Interviewer: What surface does this nanobody cover on its target, a putative addiction module antidote protein from Alphaproteobacteria?

Target sequence: MTIELTRFDAATYLTQPEDQAQLLAAAVESGDPHIVAKAIGIVARAHGMTELARETGMKRQQLYRALGPDGNPTLETMLKVLPALGLRMRIEAAA

Starting binder: QVQLQESGGGLVQPGGSLRLSCAASGTTIKLPLMGWYRQAPGKERELVASITFSGRTKYAESVEGRFTISRDNVKNTLYLQMNSLKPEDTAMYYCRDFLTESWGQGTQVTVSS

Backbone model:
Amino acid sequence: MTIELTRFDAATYLTQPEDQAQLLAAAVESGDPHIVAKAIGIVARAHGMTELARETGMKRQQLYRALGPDGNPTLETMLKVLPALGLRMRIEAAA
Amino acid sequence: QVQLQESGGGLVQPGGSLRLSCAASGTTIKLPLMGWYRQAPGKERELVASITFSGRTKYAESVEGRFTISRDNVKNTLYLQMNSLKPEDTAMYYCRDFLTESWGQGTQVTVSS
Repeated sequence: MTIELTRFDAATYLTQPEDQAQLLAAAVESGDPHIVAKAIGIVARAHGMTELARETGMKRQQLYRALGPDGNPTLETMLKVLPALGLRMRIEAAA
Repeated sequence: QVQLQESGGGLVQPGGSLRLSCAASGTTIKLPLMGWYRQAPGKERELVASITFSGRTKYAESVEGRFTISRDNVKNTLYLQMNSLKPEDTAMYYCRDFLTESWGQGTQVTVSS
């Protein structure tokens, strides 16, 4: 018997900008593009996928595919989506 | 990659208190969303409490007012203070990182009736 974990949607927990920024920072630091796609998807769901599609000019289906668990969003997608989510990407020198 | 290790479980009488700890290692990042789950024999694993990087918390109705989740972002450690323990709190308690979906090994909490 497979124990099914109850439905958990991180988007309902990560509604504050500083938590969303930390989620993306942690995802990027992991070096795994699928974790990055997952993280952006969590923030996008918290924002509203329909509203995000309108703001970026992307179709909802395109966003779900790019930001889904198997997604690997292009740099173009990230550059369109992050500002619409109220986020900015900043590069810092590694310590 | 992320490794989670729980500690602090044990045997306690009803009304007693325990403090669980979960140390996160194998990463230098501050984990954005962490939680405690528990699983009693024959039951599904259930979310007990969660905490975000900024410290926002949510609790299962069954533990609200009795349990307090907290974190130390410097030590990368998650805590669960459990007060007013009841026999129905008996379970294996697990720490979880929701970004990487990592689990700890669990720590047993037993509240004698």

Designer: A largely helical face, with hydrophobic F8, Y13, L14, L23 and I35, acidic E18 and D19, and basic K38. Numbering is sequential along each chain, with no antibody scheme. All structures and effects come from computation and interface scoring, not from experiment.

Interviewer: With the starting binder as the reference, what does F53Y+L99F do?

Designer: Binder F53 in CDR2 rests on target Q22, and L99 in CDR3 on L23, A26, A27 and I35. The pair is predicted to be neutral, so the reference stays. Y53 also reaches E18, but the backbones of binder positions 98 and 99 lose their hydrogen bonds to K38, perhaps cancelling any gain.

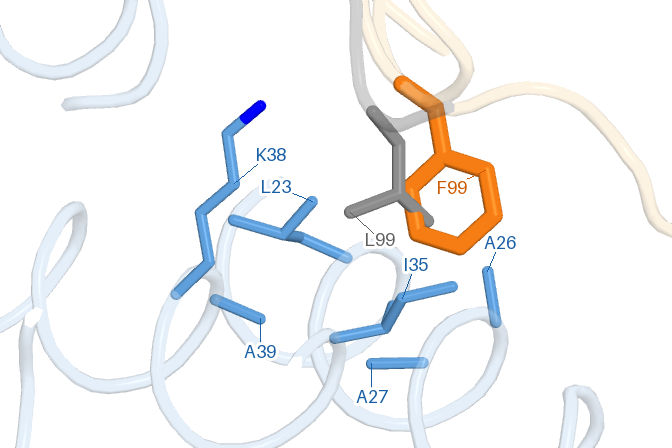
L99F near target L23, I35 and K38, with the old side chain gray, the new one orange and target residues blue. Only one of the repeated predictions is pictured each time, with dashes for its possible hydrogen bonds; the text goes by what most predictions agree on, which may be fewer bonds.

Interviewer: And S54N+K58N, in CDR2?

Designer: Binder S54 touches target E18 and hydrogen-bonds to D19, while K58 contacts Y13 and the T12 backbone. Predicted affinity is far higher, and this mutant becomes the reference. N54 hydrogen-bonds to D19 and the E18 backbone, N58 keeps Y13, and binder R56 gains a salt bridge to D19. Better pairing with the acidic patch may explain it, though neither swap is isolated.

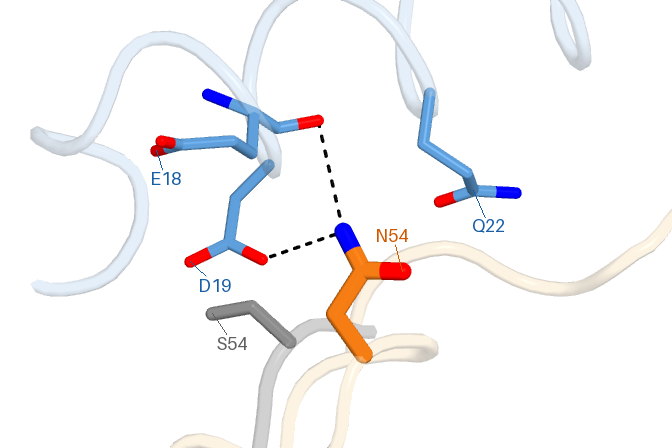
S54N beside target E18, D19 and Q22.

Interviewer: What about P32L+N58K?

Designer: Binder P32 in CDR1 lies against target L23 and A26, and N58 against Y13. The mutant is predicted to be severely damaging. No reliable binding arrangement emerges, so contacts cannot tell us why.

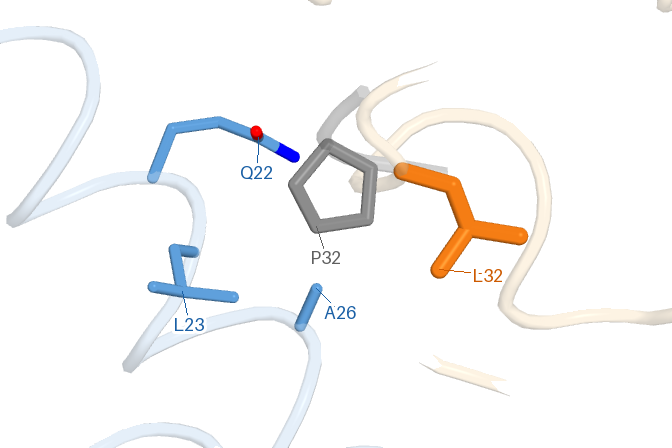
P32L laid onto the earlier design's pose, near target Q22, L23 and A26.

Interviewer: How does F53Y fare alone?

Designer: The binder's phenylalanine leans on target Q22. The swap is predicted to be tolerated, leaving the reference unchanged. Tyrosine makes the same contact, and its hydroxyl apparently adds little.

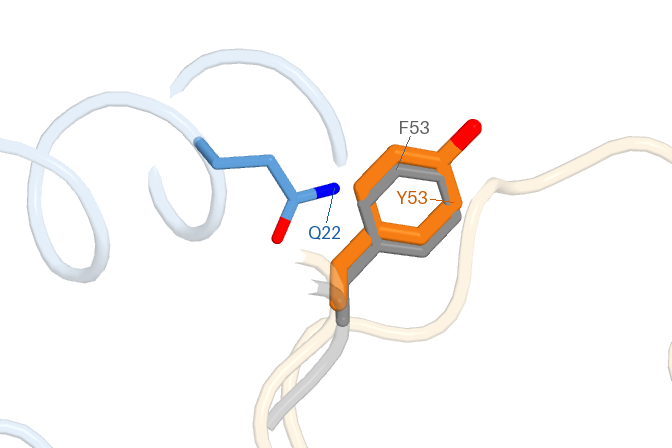
F53Y beside target Q22.

Interviewer: What happens with L33F+F53P+E101R?

Designer: Binder L33 in CDR1 contacts target A10, Y13 and L14, F53 contacts Q22, and E101 in CDR3 forms a salt bridge with K38. This mutant is predicted to bind more weakly. F33 trades Y13 for L23, P53 adds L14, D19 and L23, and R101 sits near target R45. Replacing charge attraction with repulsion could contribute, as could either other swap.

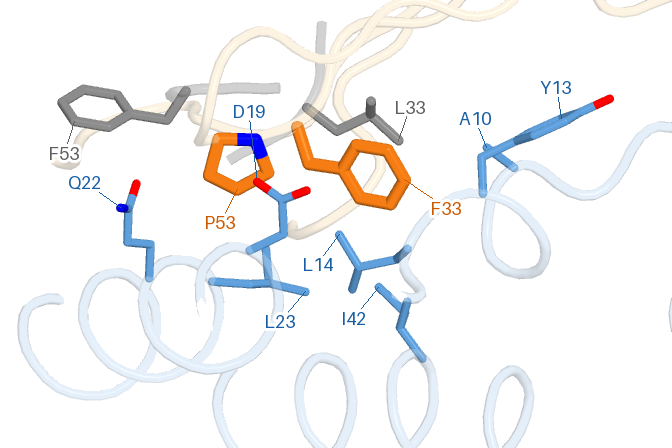
L33F+F53P among target A10, Y13, L14, D19, Q22 and L23.

Interviewer: And P32S+F53L+F98E?

Designer: Binder P32 touches target L23 and A26, F53 touches Q22, and the backbone of F98 in CDR3 hydrogen-bonds to K38. The combination is inferior by the score. The binder shifts, with S32 keeping only L23, L53 staying on Q22 and E98 meeting A10. Losing proline's rigidity or bringing an acid to a nonpolar spot might be responsible.

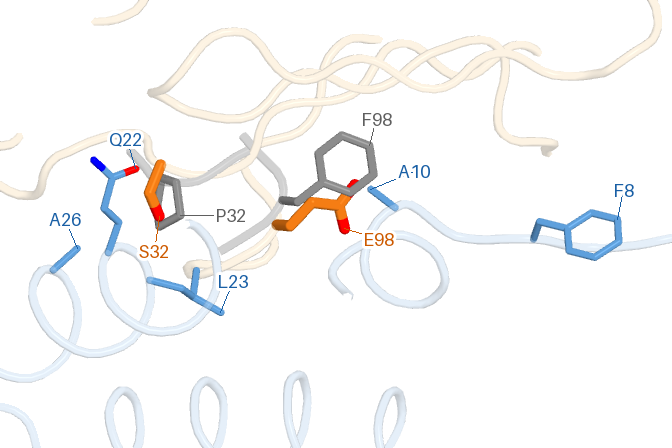
P32S+F98E near target F8, A10, L23 and A26.

Interviewer: How about L33Y+F98D+E101K?

Designer: Binder L33 sits on target A10, Y13 and L14, while F98 and E101 both engage K38. Predicted affinity is much lower. Y33 keeps leucine's partners, D98 meets A10, and K101 finds no lasting partner. The backbone bond from binder L99 to K38 also goes, so abandoning that lysine may be part of the cost.

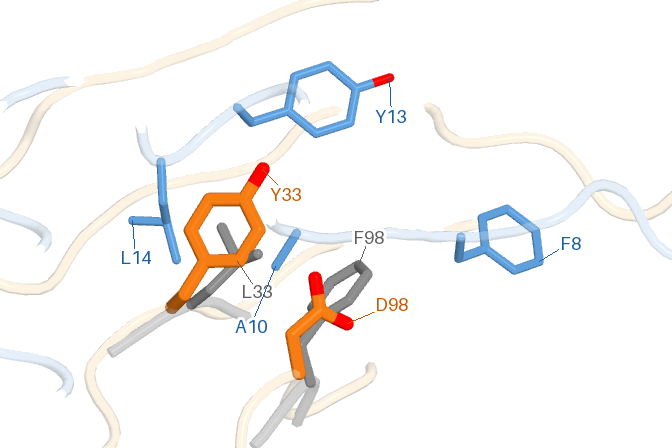
L33Y+F98D near target F8, A10, Y13 and L14.

Interviewer: What does I29M+F53Y+N54L do?

Designer: Binder I29 in CDR1 contacts target A26 and S30, F53 contacts Q22, and N54 hydrogen-bonds to E18 and D19. The mutant is predicted to be advantageous and becomes the reference. M29 only grazes isoleucine's partners, Y53 keeps Q22, and L54 lies along E18 and Q22, probably against their carbon stems. Elsewhere, binder Y37 and R96 hydrogen-bond to the backbones of target R7 and F8, and binder E44 forms a salt bridge with R7. These links may help, but no single swap can take the credit.

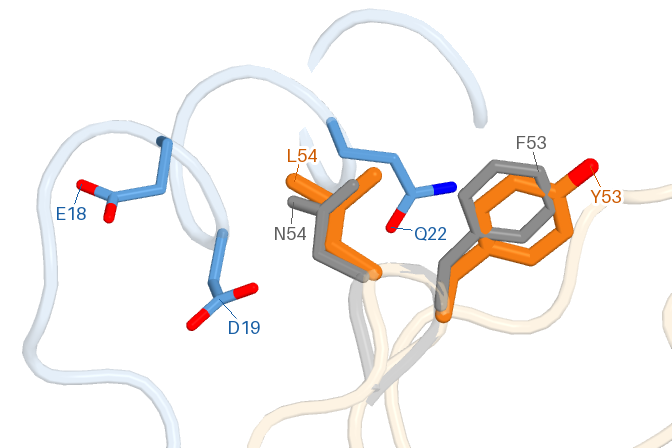
N54L+F53Y beside target E18, D19 and Q22.

Interviewer: What about R56Y, in CDR2?

Designer: Binder R56 touches target Q16 and forms salt bridges with E18 and D19. The swap is predicted to be strongly deleterious. Y56 keeps only Q16, and the binder moves, parting its L33 from target Y13 and its Y37 from R7 and F8. That wider disturbance may matter more than the missing charge itself.

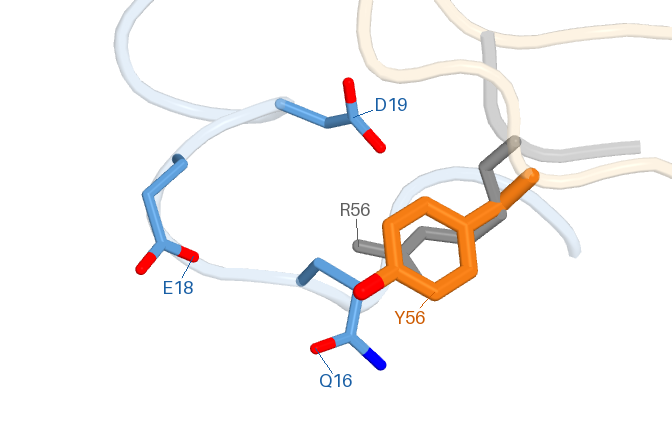
R56Y near target Q16, E18 and D19.

Interviewer: And P32W?

Designer: Binder P32 now touches just target L23. The mutant is predicted to bind far more weakly. Tryptophan reaches L14, D19 and Q22 as well, but binder K30 loses its backbone bond to Q22, and L33 loses Y13 and L14. The bulky ring probably displaces its neighbours, so extra contacts at one position can come at a loss overall.

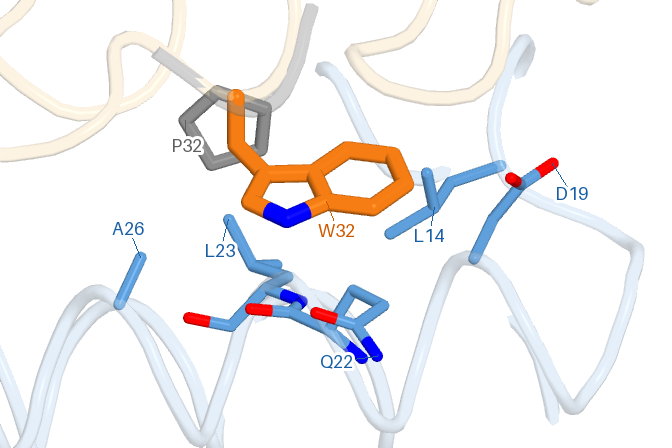
P32W among target L14, D19, Q22 and L23.

Interviewer: How does L54I+R56N fare?

Designer: Binder L54 rests on target E18 and Q22, and R56 pairs with E18 and D19. It is markedly inferior by the score. I54 contacts Q16, E18 and D19, while N56 merely brushes Q16 and D19. Again the binder slides, loosening its hold on R7, F8 and Y13, which likely contributes.

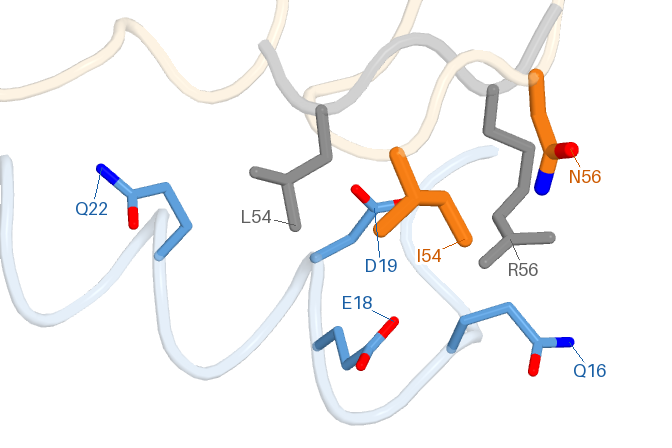
L54I+R56N near target Q16, E18, D19 and Q22.

Interviewer: What does R56H do?

Designer: It replaces the binder arginine that spans target Q16, E18 and D19. Predicted affinity is about the same, and the reference stays. Histidine touches Q16 and hydrogen-bonds to D19, suggesting the salt bridges are dispensable if the binder stays in place.

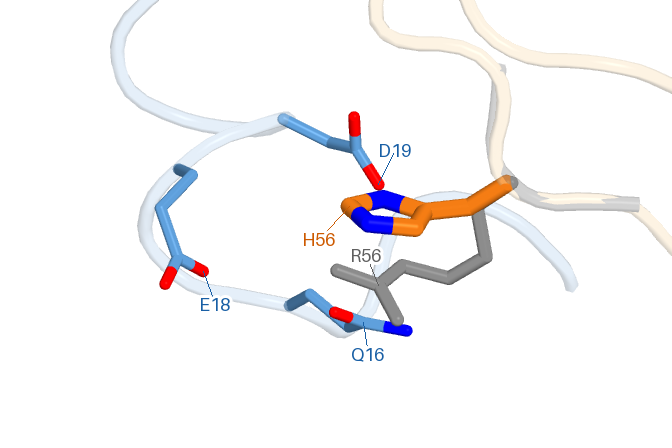
R56H near target Q16, E18 and D19.

Interviewer: And L33Q+L99Y?

Designer: Binder L33 covers target A10, Y13 and L14, and L99 covers L23, I35 and K38. The pair is predicted to be damaging. Y99 reaches I42 and hydrogen-bonds to the I35 backbone, but Q33 makes only faint contact. A polar amide may suit that hydrophobic patch poorly, although the effects cannot be separated.

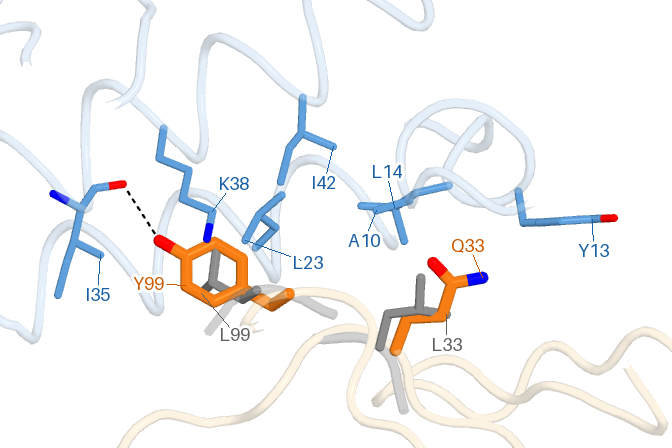
L99Y+L33Q near target A10, Y13, L14, I35 and I42.

Interviewer: What about L99F alone?

Designer: Binder L99 contacts target L23, I35 and K38, with a backbone hydrogen bond to K38. This mutant is predicted to bind more tightly and becomes the reference. Phenylalanine keeps all of that and adds A39 and I42, apparently filling the hydrophobic hollow better. In the earlier neutral pairing with F53Y, it reached neither and lost the K38 bond, so its surroundings seem to matter.

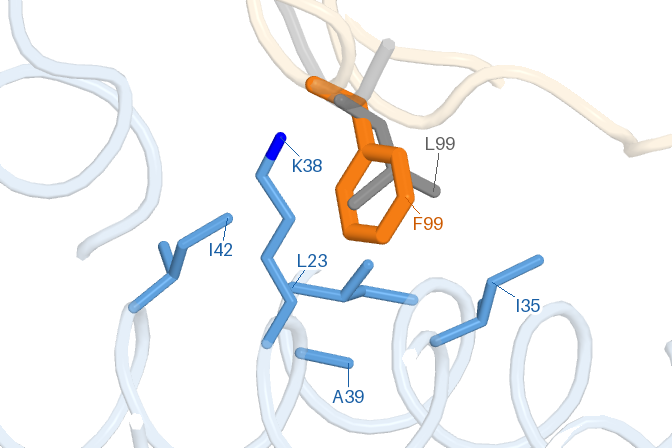
L99F among target L23, I35, K38, A39 and I42.

Interviewer: What happens with P32V+F99A?

Designer: Binder P32 touches target L14 and L23, and F99 occupies that hollow. Predicted affinity is drastically lower. V32 contacts Q22 and L23, A99 scarcely reaches L23 and K38, and the binder shifts, losing hydrogen bonds to Q22 and R7. Emptying the hollow is a plausible cause, though losing proline could contribute.

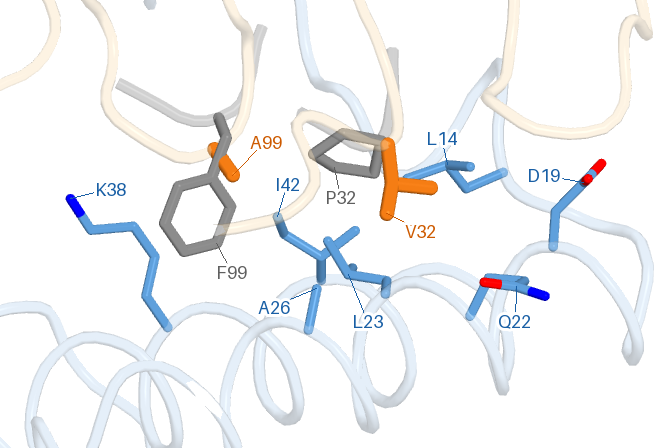
F99A+P32V near target L14, Q22, L23, K38 and I42.

Interviewer: And R56Y on this reference?

Designer: Binder R56 still touches target Q16 and pairs with E18 and D19. Here the swap is predicted to be neutral, and the reference stays. Tyrosine lies against Q16 and hydrogen-bonds to it, without the earlier shift. Perhaps F99 steadies the binder enough to spare the salt bridges.

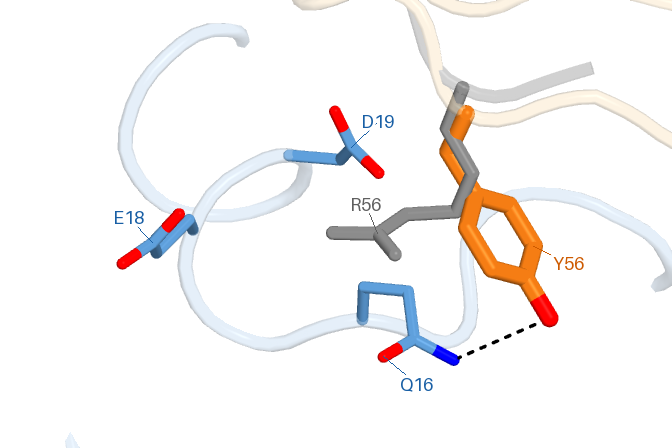
R56Y beside target Q16, E18 and D19.

Interviewer: How does L33R fare?

Designer: Binder L33 remains on target A10, Y13 and L14. The swap is predicted to be deleterious. Arginine hydrogen-bonds to the Y13 backbone and keeps L14 but loses A10, and the binder's hydrogen bonds to the R7 and F8 backbones disappear. A long, charged side chain probably fits this patch less well than leucine.

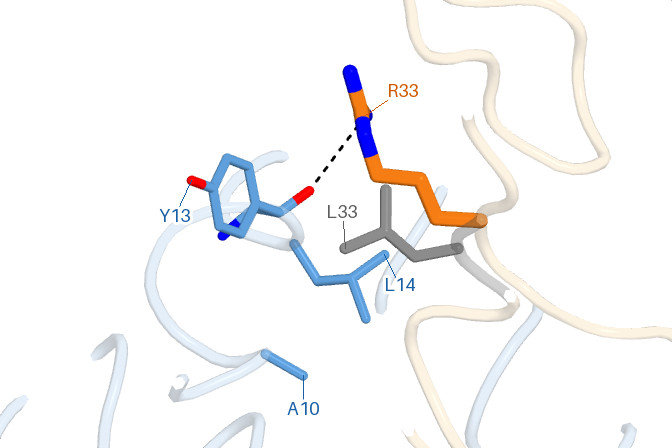
L33R near target A10, Y13 and L14.

Interviewer: Which design comes out best overall?

Designer: The reference that gained L99F. It carries I29M+F53Y+S54L+K58N+L99F relative to the start and is predicted to bind far more tightly, with a confidently modelled interface.

Final binder: QVQLQESGGGLVQPGGSLRLSCAASGTTMKLPLMGWYRQAPGKERELVASITYLGRTNYAESVEGRFTISRDNVKNTLYLQMNSLKPEDTAMYYCRDFFTESWGQGTQVTVSS

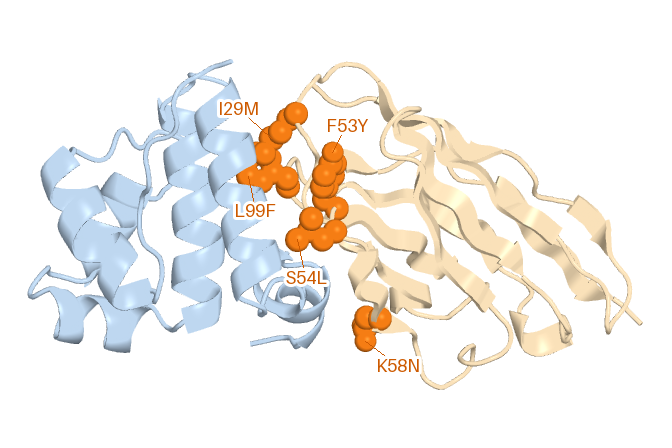
The final complex, with the target pale blue, the binder pale orange and side chains that differ from the start as orange spheres.

Interviewer: So what does this target want from a binder?

Designer: The predictions favor a hydrophobic centre: phenylalanine at binder position 99 against target L23, I35, A39 and I42, compact proline at 32 against L14 and L23, and leucine at 33 against A10, Y13 and L14. Binder F98 adds aromatic cover over F8 and Y13, while Y37, E44 and R96 hold target R7 and F8 through polar links.

The acidic edge is more permissive. Binder position 53 accepts phenylalanine or tyrosine, and 54 can carry leucine. Arginine at 56 is the safest choice, with histidine tolerated and tyrosine dependent on context. M29 and N58 arrive alongside other swaps, so their own value is uncertain.

The predictions argue against tryptophan at binder position 32 and arginine at 33. Other replacements at those positions, acids at 98, alanine at 99 and positive charge at 101 also look unfavorable, though that evidence comes only from combined swaps.